Tuning a minibinder against a phage ABA sandwich domain

The starting design was a 74-residue minibinder that laid its first helix against the target and paired its third strand with a target strand. The target was a phage ABA sandwich domain-containing protein from Geobacteraceae.

Target sequence: MGIYTHKALDLLEKHQLDAAIAEKFLGWKLEDDPEKSSCKRWFDENGKPTKYGTGCGMKLFHPSEDLNIAFPEIIERLKESNLTITCTVACDIYTCGIYNDKQREMAHWYDETLGVAICKAALKLLIRKAKKESPQ

Starting design: MSRRDRSRVRIVLDIRDRRGRRRRAVIERVQEGPPGDVLLALFRNARPLFLAKLGARARDYRLVATRVTFLPDR

The predicted pose of the binder on its target:
Amino acid sequence: MGIYTHKALDLLEKHQLDAAIAEKFLGWKLEDDPEKSSCKRWFDENGKPTKYGTGCGMKLFHPSEDLNIAFPEIIERLKESNLTITCTVACDIYTCGIYNDKQREMAHWYDETLGVAICKAALKLLIRKAKKESPQ
Amino acid sequence: MSRRDRSRVRIVLDIRDRRGRRRRAVIERVQEGPPGDVLLALFRNARPLFLAKLGARARDYRLVATRVTFLPDR
């Protein structure tokens, strides 16, 4: 199935969330690295190697914990789709809201960790778009 | 700085007056550095920004929330 409910999104641990961003949001696959056989590398949706992997000098893919991963890999891609991201803090809770070009909210999520809020808001957007395009 | 990243940001400070009415203070600026670091620093410095923006009048208000939007450069 692979369709996340809001409850399922809420329960994802950070490592599961990071993998979901790579696999579902970005269309990446984690496969053996041809030059470093003891390590795995993330390959993009076109089959090209990314700079991310499981070790061996590759950068770890953890956008839920590193905003300098979340910005280029999630937020800039949302901007390429004409979406705007606003981040808010109130009472030590972070909110990430994703808005379309008419300033309508497409998704939001809040969490005590900003990277988690961004990642879950992005996945919520995918769930919303999948339901709209395939209501059944 | 050795980093060349620059971000135009709009910072909205949601404040409440002594009667609890909602007000907003808006700051726009350019920040250097990776945008993730910029965002966290702005959130960490929300109180200093609030005090600098309002000066002596800050005693009449309470900071409720800080919102940051990254603006296009064009």

The binder's helix, from P35 to F43, faced a largely nonpolar surface including target L67, F71, Y94 and L114. Binder T66 and V68 made backbone hydrogen bonds with target V89 and C87. All structures and binding changes described here were predicted by computation, and none was confirmed by measurement. Each design was built on the best one so far, the incumbent, and compared with it. Mutations always refer to the binder.

The first design carried Q31E, at a second-strand position with no steady target contact. The predicted affinity improved on the start, making this the incumbent. The glutamate made no steady contact either, so the interface did not explain the gain.

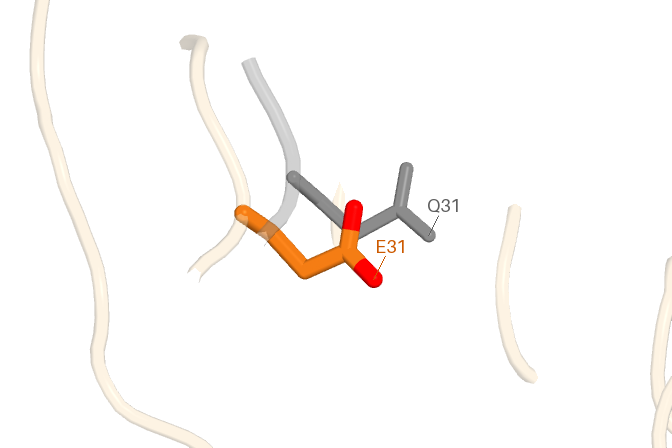
Q31E, with no target residue near enough to draw; close-ups show old side chains in gray, new ones in orange and target residues in blue. These views use one predicted model apiece and draw its polar contacts as dashes; the discussion ignores those that don't recur across predictions.

Next came P35K and L39F. Both helix residues had rested on target F71, and L39 also on C87 and L114. For modelled binding, the pair was very harmful. The contacts persisted and F39 added target L67, a reminder that touching more need not mean fitting better.

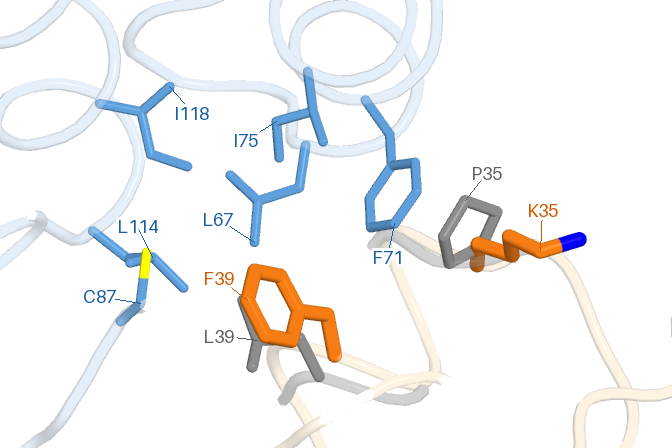
P35K and L39F among target L67, F71, C87 and L114.

L40Y replaced a helix leucine that leaned on target L67. The prediction was a loss for binding. Tyrosine met the same residue, and its larger, polar-tipped ring may have suited that aliphatic neighbor less well.

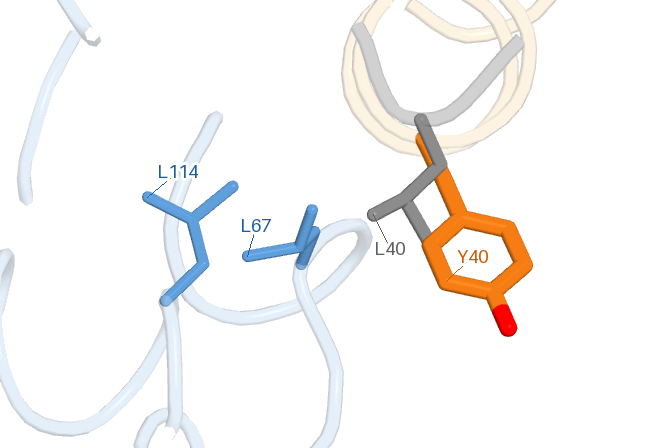
L40Y beside target L67 and L114.

P34S and P35V removed consecutive prolines, the first in a loop grazing target N68, the second against target F71. With both in place, computed affinity fell steeply. S34 still grazed N68, but V35 only brushed F71 and E76, while binder D37 lost its hydrogen bond to N68 and L39 left L114. The rigid prolines may have helped position the helix.

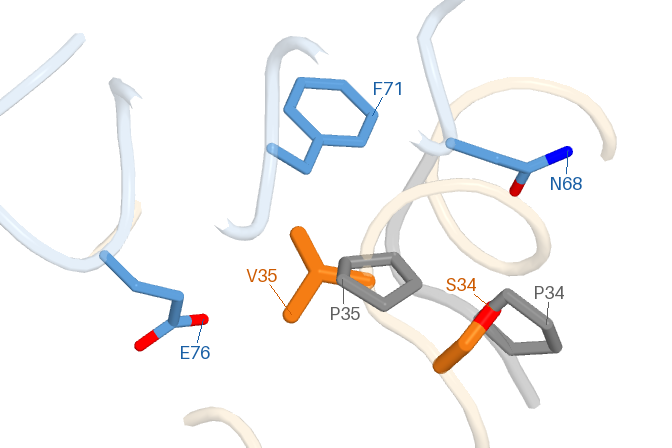
P34S and P35V near target N68, F71 and E76.

F43W enlarged the helix residue lying on target C87, T88, V89, Y94 and L114, and V68I enlarged the strand residue paired with C87. Predicted affinity declined far below the incumbent's. Both kept their partners, so the contacts offered no explanation, though crowding was possible.

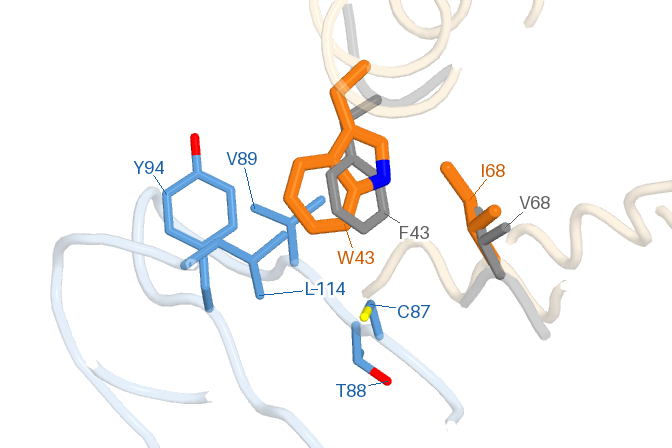
F43W and V68I with target C87, T88, V89, Y94 and L114.

I27A, at a second-strand position without steady target contact, was combined with F43E at that same patch. The combination was predicted to be very damaging. E43 hydrogen-bonded to target Y94 but gave up the rest of the patch, probably a poor trade on a nonpolar surface. I27A might also have weakened the fold.

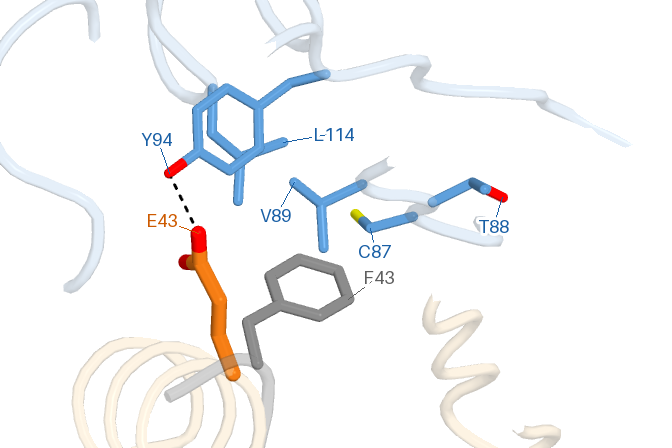
F43E facing target C87, T88, V89, Y94 and L114.

R67K altered a third-strand arginine then resting on target T88. In the model, this was a non-event for binding, and it was not kept. Lysine lay on target T86 instead, suggesting that either long, positive side chain could serve.

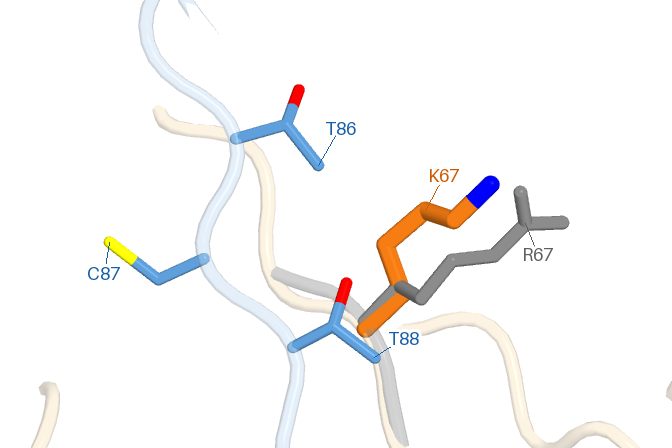
R67K across from target T86, C87 and T88.

F43T shrank the ring on the Y94 patch, while A65L enlarged a strand residue touching target A90. When both went in, expected affinity fell. L65 added target T88, but T43 held only Y94 and L114. Binder L39 also shifted from target F71 to L67, and R67 left T88. The added strand packing apparently could not offset these losses.

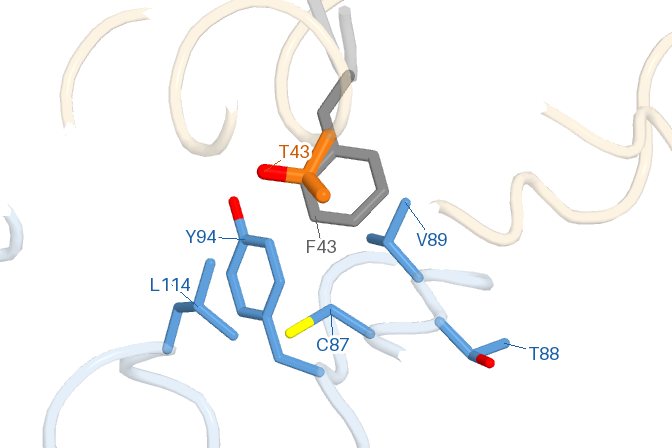
F43T with target C87, T88, V89, Y94 and L114.

D37S and T69E changed residues hydrogen-bonded to target N68 and T86, respectively. The computed result was a decline from the incumbent. S37 scarcely reached N68, and E69 lay against T86 without bonding, so either missing bond could have mattered.

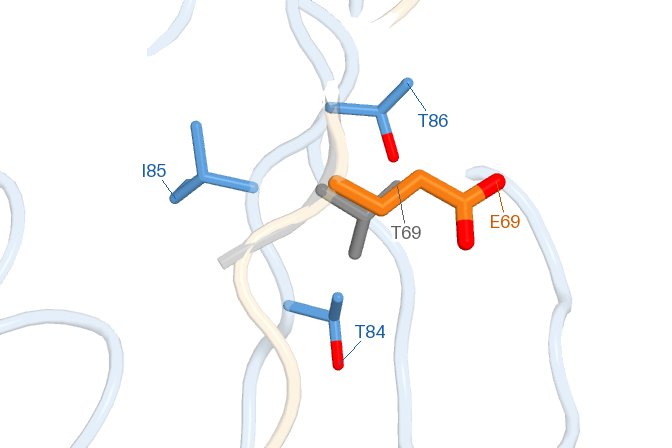
T69E opposite target T84, I85 and T86.

T69V alone swapped the hydroxyl group bonded to target T86 for a methyl. For predicted binding, it was harmful. Valine still touched T86, and because it closely matches threonine in shape, the missing hydroxyl was the likely cause.

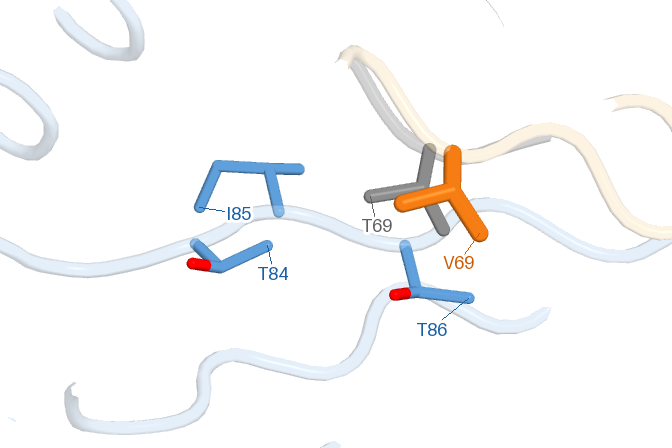
T69V alongside target T84, I85 and T86.

L40I and F43H changed the helix residues on target L67 and the Y94 patch. The model saw a heavy loss for binding. It could not place the binder reliably, leaving no contacts to interpret, although histidine's polarity was a plausible liability.

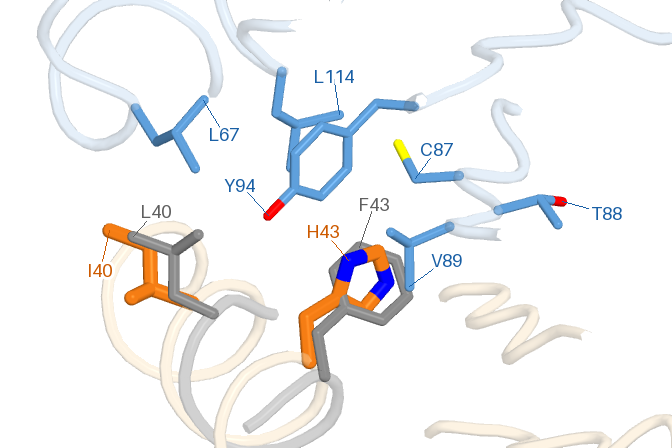
L40I and F43H with target L67, C87, V89, Y94 and L114.

R67Y and T69Y put aromatic rings where the binder's strand had touched target T88 and hydrogen-bonded to T86. With these added, predicted affinity dropped sharply. No trustworthy arrangement emerged; perhaps neighboring bulky rings interfered with strand pairing.

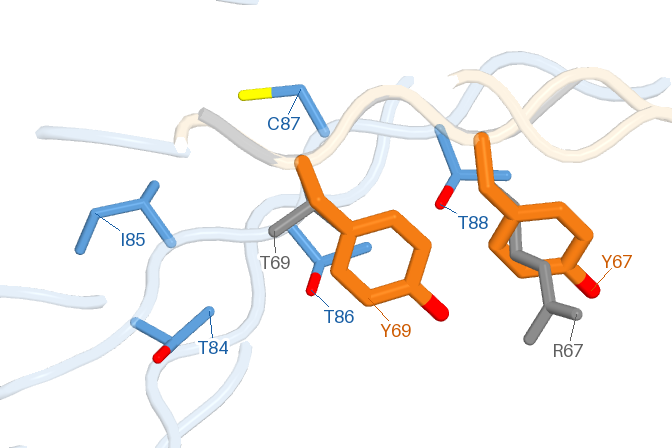
R67Y and T69Y along the target strand from T84 to T88.

F43S and A65S placed serines at the positions covering the Y94 patch and target A90. Modelled affinity showed a large decline from the incumbent. S65 retained A90, but S43 reached only Y94, and binder L39 lost target F71. Serine was probably too small and polar to cover the patch.

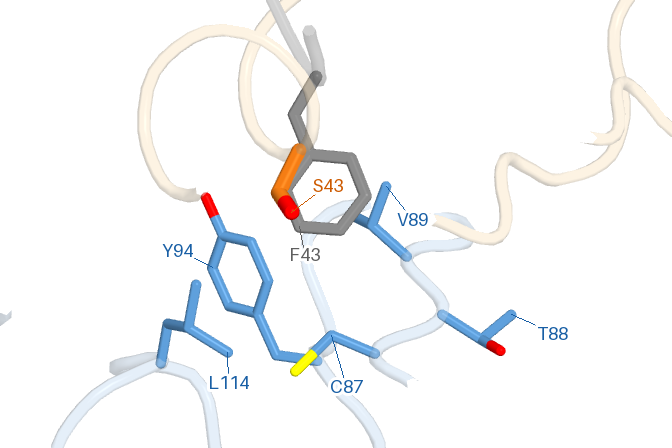
F43S facing target C87, T88, V89, Y94 and L114.

I15L changed a first-strand residue with no steady target contact, and G36L a helix glycine that in the incumbent only skimmed target L67, N68 and F71. The pair was predicted to benefit binding and became the incumbent. L15 stayed off the interface, while L36 settled against those target residues. Binder D37 lost its bond to N68, L39 left L114, and L40 left L67. Filling the space beside the glycine plausibly outweighed this, though neither mutation was tested alone.

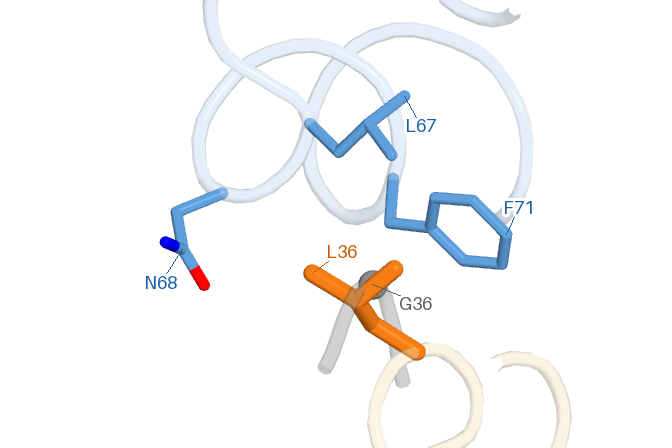
G36L with target L67, N68 and F71.

F43V and R67M followed, at residues then touching target C87, T88, V89 and Y94, and target T88, respectively. Together they were a computed loss for binding. M67 spanned T86 and T88, and binder P35 and F70 picked up target E76 and K79, but V43 retained only V89. Nonpolar character without the ring's reach seemed insufficient.

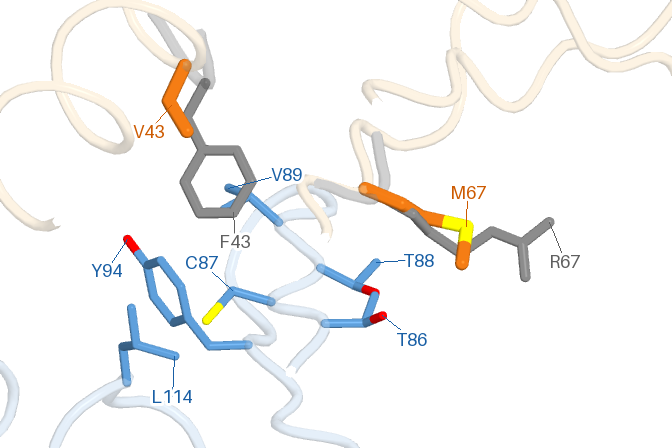
F43V and R67M near target T86, T88, V89 and Y94.

V68I returned by itself, at the residue whose backbone paired with target C87. With it in the binder, predicted affinity held about level, and the incumbent stayed. The backbone bond survived, as it needs no particular side chain. This pointed to F43W as the trouble in the earlier pairing, although the incumbent had since changed.

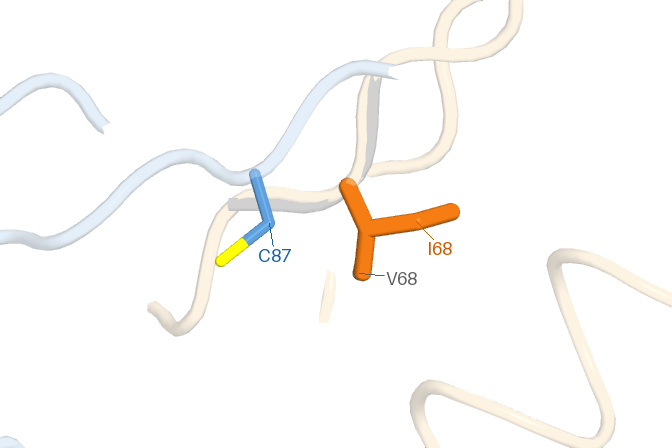
V68I beside target C87.

L39V and F43N shortened the helix residues on target F71 and C87 and on the Y94 patch. The predicted decline from the incumbent was large. V39 kept only F71 and N43 hardly reached V89. New contacts from binder P35 to target E76 and binder T69 to target T86 apparently could not replace that nonpolar packing.

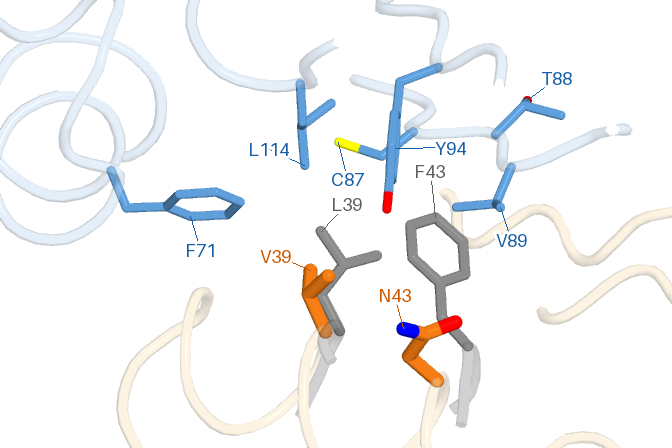
L39V and F43N with target F71, C87, V89 and Y94.

V12T and D14F altered first-strand residues that had no steady target contact. For modelled binding they were beneficial, giving a new incumbent. Neither engaged the target, yet binder P35 gained target E76, and R67 added packing on T86 and a hydrogen bond to T88, while T69 lost its bond to T86. An indirect adjustment of the binder's sheet was possible, but the cause remained uncertain.

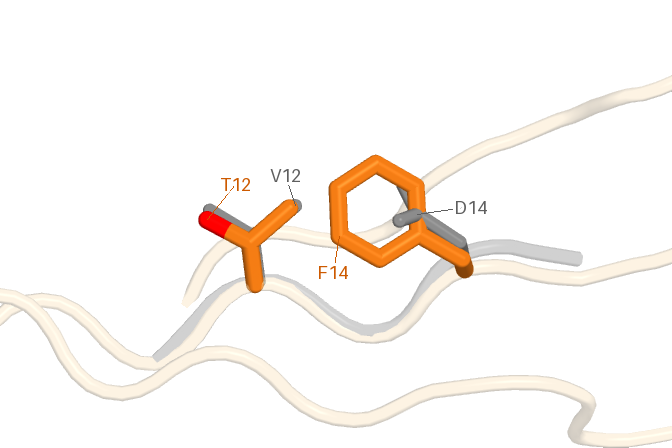
V12T and D14F, with no target residue close enough to draw.

L36F changed the leucine on target L67, N68 and F71, and R67Y the arginine lying on target T86 and bonded to T88. The prediction was a severe loss for binding, with no dependable placement of the binder. Either ring may have been too bulky; both designs containing R67Y lost their placement, but it was never tested alone.

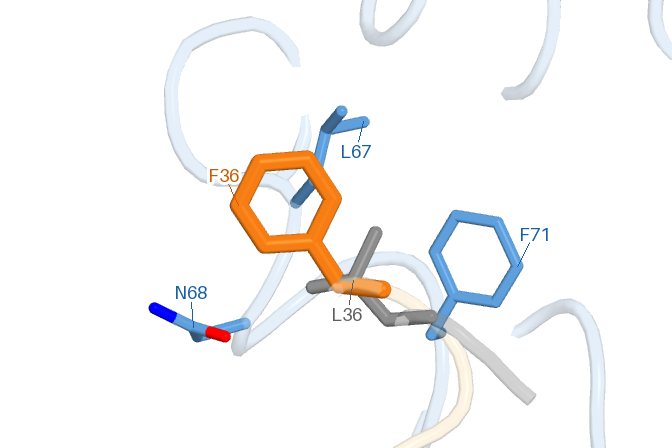
L36F with target L67, N68 and F71.

The best design overall therefore carried V12T, D14F, I15L, Q31E and G36L. It was predicted to bind far better than the start, with a confidently modelled interface.

Final design: MSRRDRSRVRITLFLRDRRGRRRRAVIERVEEGPPLDVLLALFRNARPLFLAKLGARARDYRLVATRVTFLPDR

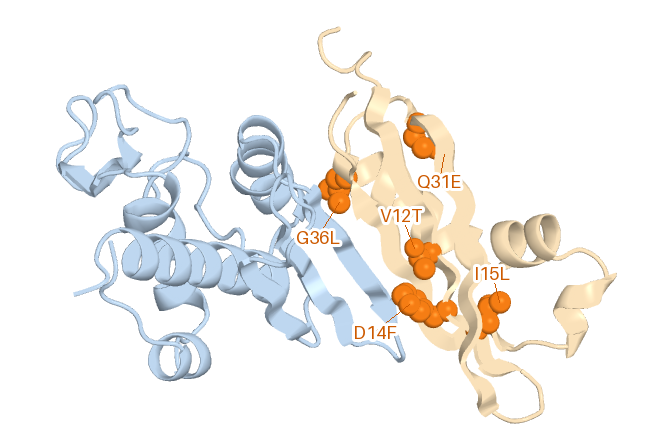
The final complex, with the target pale blue, the binder pale orange and side chains that differ from the start as orange spheres.

Against this target, the predictions favored a nonpolar helix face beside a paired strand. On the helix, they favored P35 against target F71 and E76, L36 against L67, N68 and F71, L39 against F71 and C87, and F43 across C87, T88, V89 and Y94. Every design replacing F43, whether with something larger, smaller or charged, fared worse, although each carried a second mutation.

On the strand, they favored backbone pairing of binder T66, V68 and F70 with target V89, C87 and I85, with F70 also packing on target F71. Binder position 65 kept a small alanine, 67 accepted arginine or lysine, 68 accepted valine or isoleucine, and 69 did best with threonine, even though its hydrogen bond was absent from the final model. The predictions argued against losing the prolines at binder positions 34 and 35, and against designs adding aromatic bulk at 36, 39, 40, 67 or 69. They also favored exploring beyond the interface, where most of the retained mutations lay.